# Fitting an antibody to the HAPLN2 Link domain

A tryptophan on a helix marks this site on the Link domain of human hyaluronan and proteoglycan link protein 2 (HAPLN2), alongside an arginine-rich stretch of loop and strand. The binder is an antibody Fv. All structures and binding outcomes here come from computation rather than experiment.

Target: VVFPYQPSRGRYQFNYYEAKQACEEQDGRLATYSQLYQAWTEGLDWCNAGWLLEGSVRYPVLTARAPCGGRGRPGIRSYGPRDRMRDRYDAFCFT

Starting design: VH: QITLKESGPTLVKPTQTLTLTCTVSGFSLTKSVIHWIRQPPGKALEWLGVIIFNGLTYYNAAFMSRLTITKDNSKNQVVLTMNNMDPVDTATYYCARTSNYSNALGYWGQGTLVTVSS VL: DIQMTQSPSSLSASVGDRVTITCKASQDVSIELAWYQQKPGKAPKLLIYDASNRATGVPDRFSGSGYGTDFTFTISSLQPEDIATYFCQQDASDTPTFGQGTKLEIK

Binder residues carry HC (heavy chain) or LC (light chain) and are numbered sequentially along each chain. Unprefixed residues belong to the target. Each trial mutates the working design, the best so far, and is compared with it.

## Trial 1

HC Y101, in CDR-H3, hydrogen-bonds through its backbone to target R58. What is the predicted verdict on HC Y101→G?

Result: Detrimental. The glycine only grazes Y33, and the R58 bond disappears. Its flexibility may unsettle the loop.

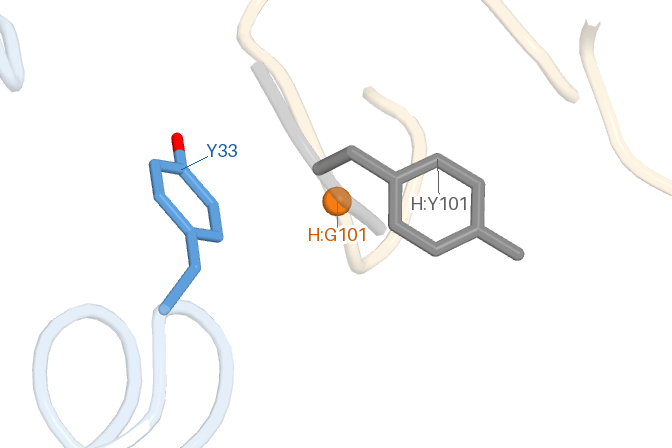
HC Y101→G near Y33, with the old side chain gray, the new orange and target residues blue. Only one of the repeated predictions is pictured each time, with dashes for its possible hydrogen bonds; the description keeps to bonds found in a majority of the models.

## Trial 2

Neither HC L105 (CDR-H3) nor LC A92 (CDR-L3) touches the target steadily. How would HC L105→F + LC A92→Y change the modelled interaction?

Result: It likely wouldn't change it. The phenylalanine finds no steady partner, while the tyrosine bonds to R71 through its backbone. Neither mutation is kept.

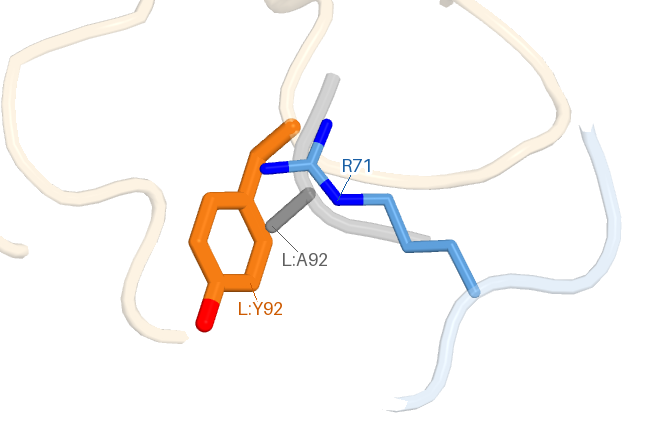
LC A92→Y beside target R71.

## Trial 3

HC F53 (CDR-H2) rests against W40, T41 and L62. HC S32 (CDR-H1) grazes Y37, and LC S52 (CDR-L2) grazes R82. Would HC S32→I + HC F53→M + LC S52→Q make predicted binding worse or better?

Result: Worse. Isoleucine packs against Y37 and glutamine stays peripheral, but methionine misses L62. This trial alone cannot assign blame.

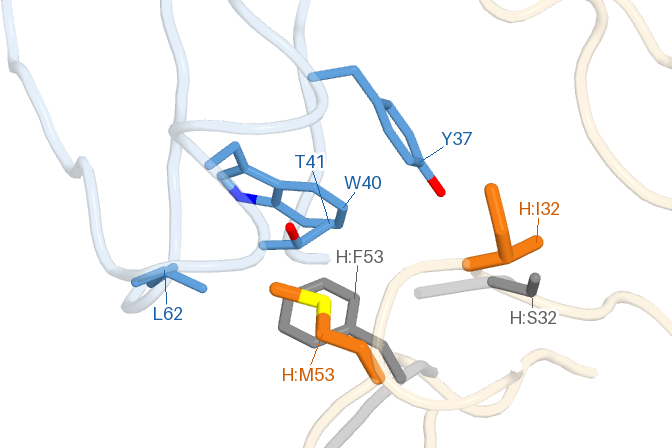
HC F53→M + HC S32→I with target Y37, W40, T41 and L62.

## Trial 4

HC F53 again starts against W40, T41 and L62. With HC F53→M alone, is computed binding increased, decreased or unchanged?

Result: Decreased. Methionine keeps W40 and T41 but loses L62, suggesting that a broad aromatic ring covers this largely hydrophobic patch better.

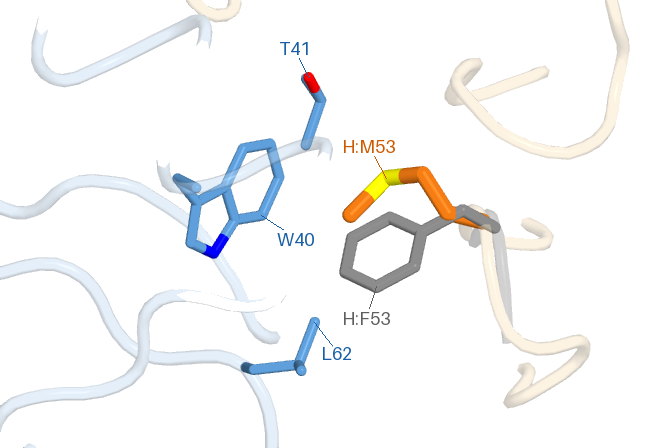
HC F53→M with target W40, T41 and L62, the old binder overlaid on the new pose.

## Trial 5

HC Y58 (CDR-H2) lies against R73 and P74, while HC T98 (CDR-H3) hardly reaches Y37. What happens to predicted binding with HC Y58→F + HC T98→N?

Result: It improves slightly, and both mutations enter the working design. Phenylalanine preserves the ring contacts, and asparagine packs against and hydrogen-bonds to Y37. Either could explain the small gain.

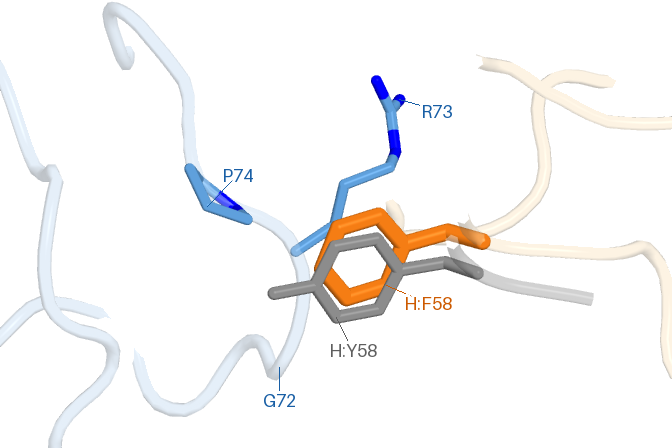
HC Y58→F beside target G72, R73 and P74.

## Trial 6

HC Y101 now just brushes Y33. LC E32 (CDR-L1) forms a salt bridge with R58 and bonds to the S78 backbone. Is HC Y101→G + LC E32→M expected to give a stronger binder or a weaker one?

Result: A far weaker one. Glycine still brushes Y33. Methionine touches S78 but makes neither polar link, which may compound a loosened CDR-H3.

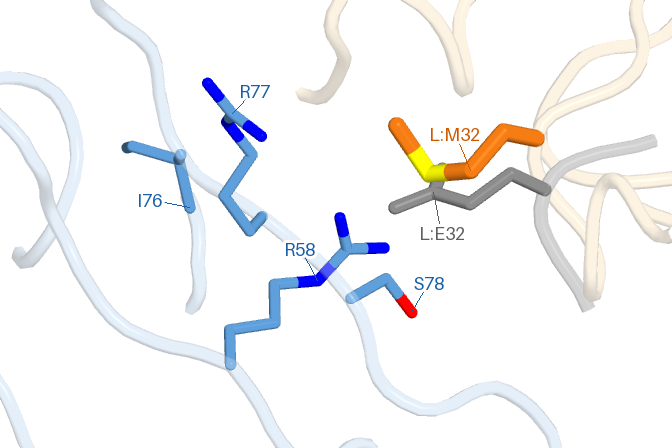
LC E32→M among target R58, I76, R77 and S78.

## Trial 7

HC V33 (CDR-H1) touches W40 and bonds through its backbone to Y37, while HC S102 (CDR-H3) skims Y33. What is the computed verdict on HC V33→I + HC S102→M?

Result: Detrimental. Isoleucine keeps W40 without the Y37 bond, methionine gains nothing, and HC N103 loses bonds to Y33 and I76. The added bulk may displace neighbours.

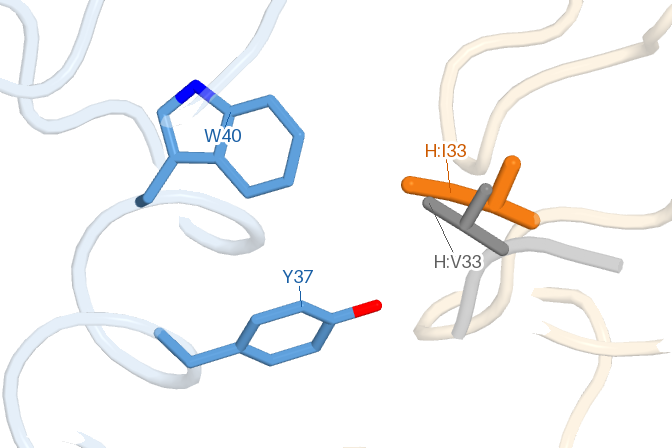
HC V33→I with target Y37 and W40.

## Trial 8

LC D94 (CDR-L3) touches R71 and hydrogen-bonds to G72 and R73, while HC Y101 brushes Y33. How would HC Y101→G + LC D94→N change the interaction?

Result: It is predicted to weaken it. Asparagine still holds the loop, bonding to the R71 and R73 backbones. The glycine, unfavorable alone in trial 1, is the likelier cause.

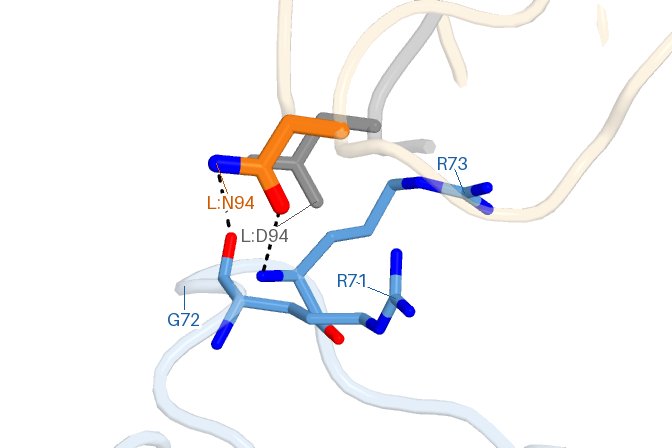
LC D94→N beside target R71, G72 and R73.

## Trial 9

HC N103 (CDR-H3) bonds to Y33 and the I76 backbone, HC S102 skims Y33, and LC E32 holds R58 and S78. Would HC S102→F + HC N103→Y + LC E32→N make modelled binding worse or better?

Result: Worse. Phenylalanine meets Y33 and tyrosine reaches Y37, W40 and R73, but the pose shifts and LC N32 lacks the salt bridge. The extra packing apparently fails to compensate.

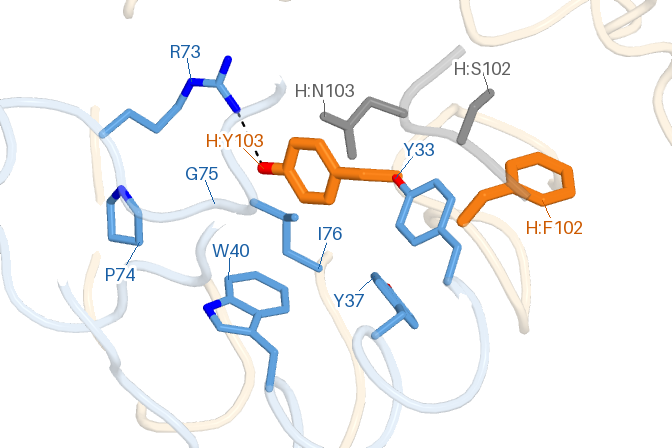
HC N103→Y + HC S102→F among target residues including Y33, Y37, W40 and R73.

## Trial 10

HC F58 covers R73 and P74, LC S30 (CDR-L1) grazes S78 and G80, and the LC A92 backbone bonds to R71. With HC F58→Y + LC S30→D + LC A92→Y, is predicted binding increased, decreased or unchanged?

Result: Essentially unchanged, so the working design stands. Aspartate engages S78 and R82, and LC Y92 leans on R71. Losses elsewhere, including a salt bridge from HC K31 to E42, may offset these gains.

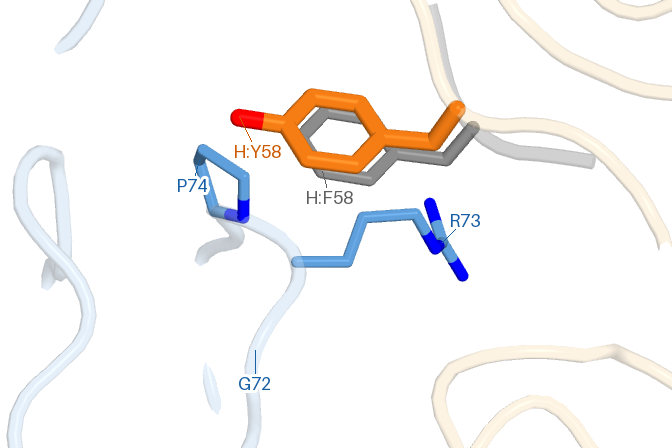
HC F58→Y beside target G72, R73 and P74.

## Trial 11

HC Y101 makes only glancing contact with Y33. What happens to computed binding with HC Y101→G alone in this working design?

Result: It gets weaker. Glycine makes the same glancing contact, so direct contacts don't explain the drop, though loop shape might. The steeper fall in trial 6 suggests that LC E32→M added a cost there.

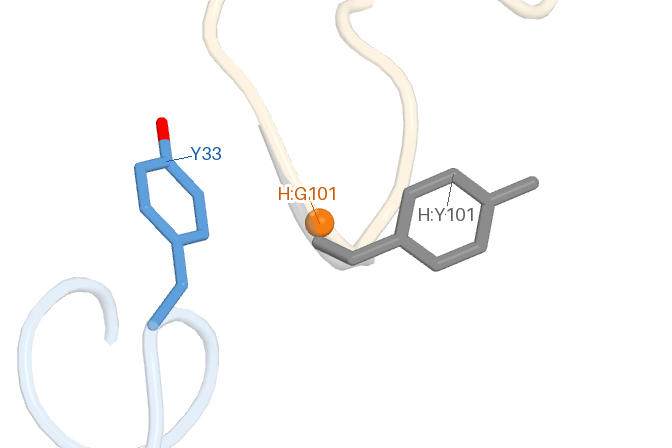
HC Y101→G near target Y33.

## Trial 12

HC N98 packs against and bonds to Y37. Is the HC N98→F variant predicted to be a stronger binder or a weaker one?

Result: Neither, and asparagine stays. Phenylalanine scarcely reaches Y37, but the HC K31 backbone bonds to it again, so the asparagine's bond seems replaceable.

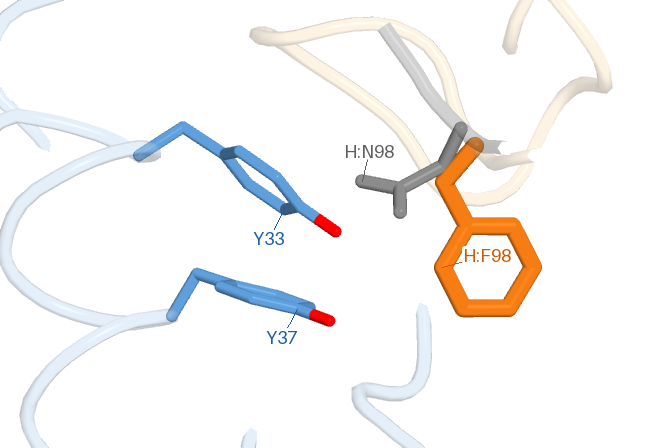
HC N98→F with target Y33 and Y37.

## Trial 13

HC N103 bonds to Y33 and I76, LC E32 holds R58 and S78, and LC P96 (CDR-L3) now grazes R73. What is the predicted verdict on HC N103→D + LC E32→M + LC P96→L?

Result: Beneficial, and all three are carried forward. Aspartate keeps the I76 bond, methionine touches S78, and leucine grazes R73. These contacts don't explain the gain. Negative charge near the target's arginines may help, but no mutation is isolated.

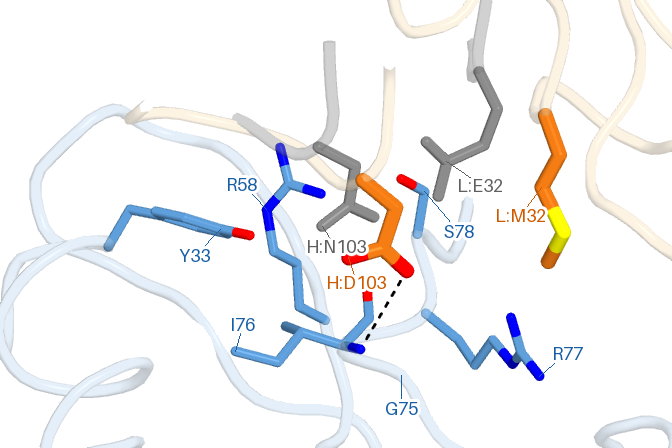
HC N103→D + LC E32→M among target residues including Y33, R58, I76, R77 and S78.

## Trial 14

LC D94 hydrogen-bonds to the G72 backbone and, through its own backbone, to R73. How would LC D94→Y change the modelled interaction?

Result: It would strengthen it, and tyrosine joins the working design. It lies against G72 and R73 and adds a backbone bond to R71, while LC D91 gains a salt bridge with R77. Removing an aspartate from an already acidic loop may matter more than adding a ring.

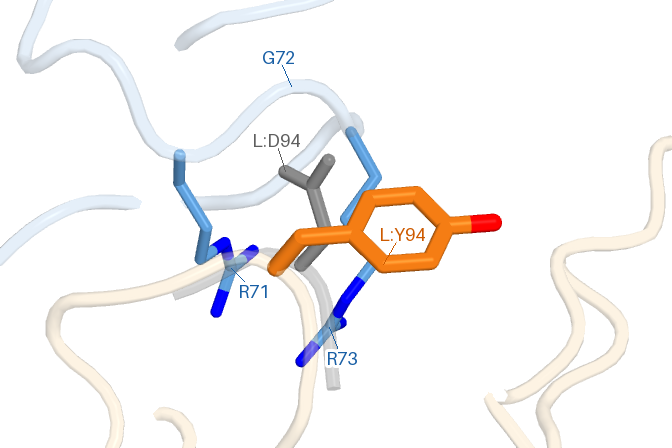
LC D94→Y beside target R71, G72 and R73.

## Trial 15

HC D103 now forms salt bridges with R71 and R77. HC F53 covers W40, T41 and L62, and HC F58 covers R73 and P74. Would HC F53→L + HC F58→W + HC D103→M make predicted binding worse or better?

Result: Worse. Tryptophan keeps both contacts, leucine misses L62, and methionine trades the salt bridges for packing against Y37, W40, G75 and I76. Either loss could contribute.

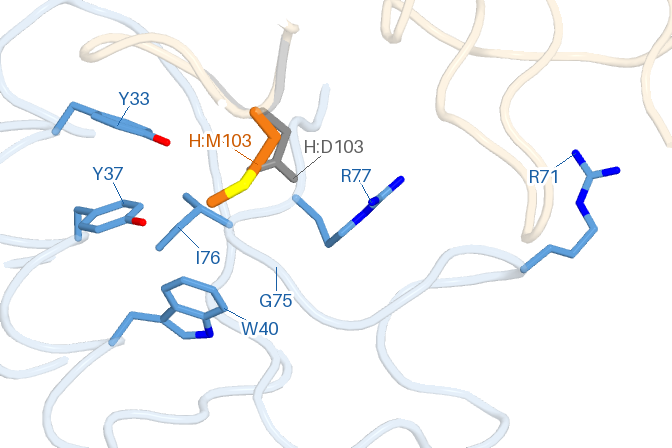
HC D103→M among target residues including Y37, W40, R71 and R77.

## Trial 16

HC D103 pairs with R71 and R77, LC A92 skims both, and LC Y94 lines R71 through R73. With HC D103→N + LC A92→S + LC Y94→D, is computed binding increased, decreased or unchanged?

Result: Greatly decreased. Asparagine bonds to Y33 and I76 without salt bridges, serine has no steady partner, and aspartate still contacts G72 and R73. Where the negative charge sits appears important, although the effects cannot be separated.

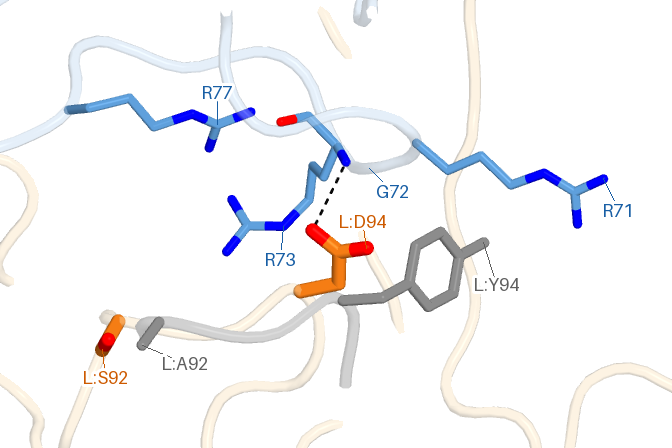
LC Y94→D + LC A92→S with target R71, G72, R73 and R77.

## Trial 17

HC F58 rests on R73 and P74, and LC Y94 on G72 and R73. What happens to predicted binding with HC F58→Y + LC Y94→A?

Result: It is roughly unchanged, and neither mutation is kept. HC Y58 makes the same contacts. Alanine loses the packing but retains backbone bonds to R71 and R73, suggesting that a ring is dispensable there.

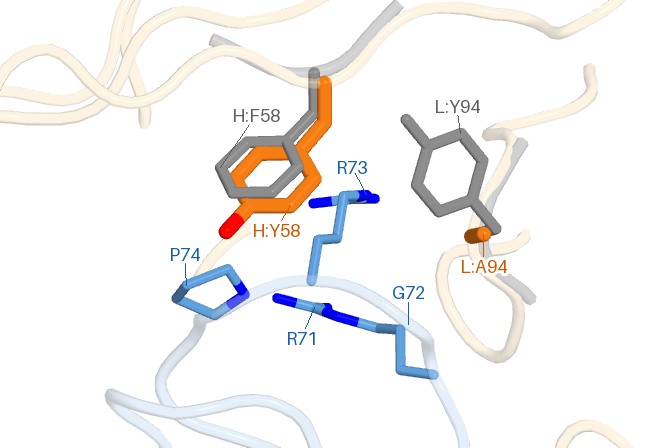
LC Y94→A + HC F58→Y along target R71 through P74.

## Trial 18

LC A92 lightly touches R71 and R77. Is LC A92→Y alone expected to give a stronger binder or a weaker one?

Result: Neither, so alanine stays. Tyrosine touches both just as lightly, which suggests a tolerant position.

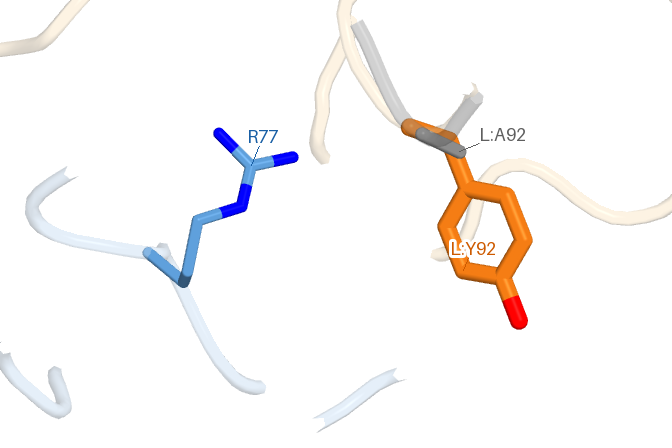
LC A92→Y near target R77.

## What this target wants

The best design emerges from trial 14 and is predicted to bind far better than the start. It carries HC Y58→F + HC T98→N + HC N103→D + LC E32→M + LC D94→Y + LC P96→L.

Final design: VH: QITLKESGPTLVKPTQTLTLTCTVSGFSLTKSVIHWIRQPPGKALEWLGVIIFNGLTFYNAAFMSRLTITKDNSKNQVVLTMNNMDPVDTATYYCARNSNYSDALGYWGQGTLVTVSS VL: DIQMTQSPSSLSASVGDRVTITCKASQDVSIMLAWYQQKPGKAPKLLIYDASNRATGVPDRFSGSGYGTDFTFTISSLQPEDIATYFCQQDASYTLTFGQGTKLEIK

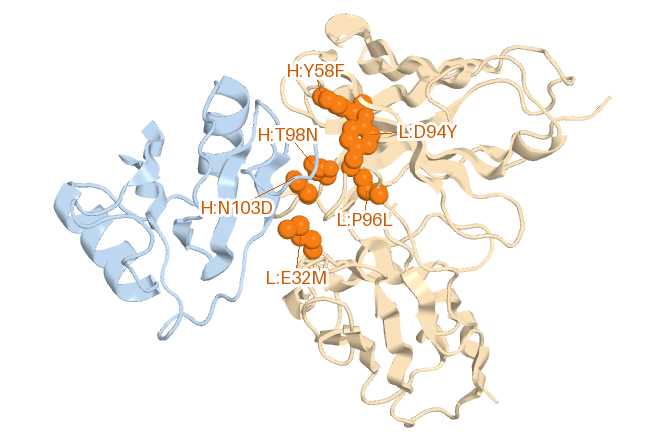
The final complex, with the target pale blue, the binder pale orange and mutated side chains as orange spheres.

The predictions favor well-placed acids facing the arginines. HC D103 pairs with R71 and R77, supported by two residues never varied: LC D91 at R71, R73 and R77, and LC D50 at R58. They also favor aromatic packing, with HC F53 across W40, T41 and L62, and phenylalanine or tyrosine at HC 58 against R73 and P74. LC 94 holds the target loop through its backbone, and tyrosine, or apparently alanine, suits it better than aspartate.

The predictions argue against glycine at HC 101 and methionine at HC 53. Less certainly, since these changes come only in combinations, they discourage extra bulk at HC 33, HC 102 and HC 103.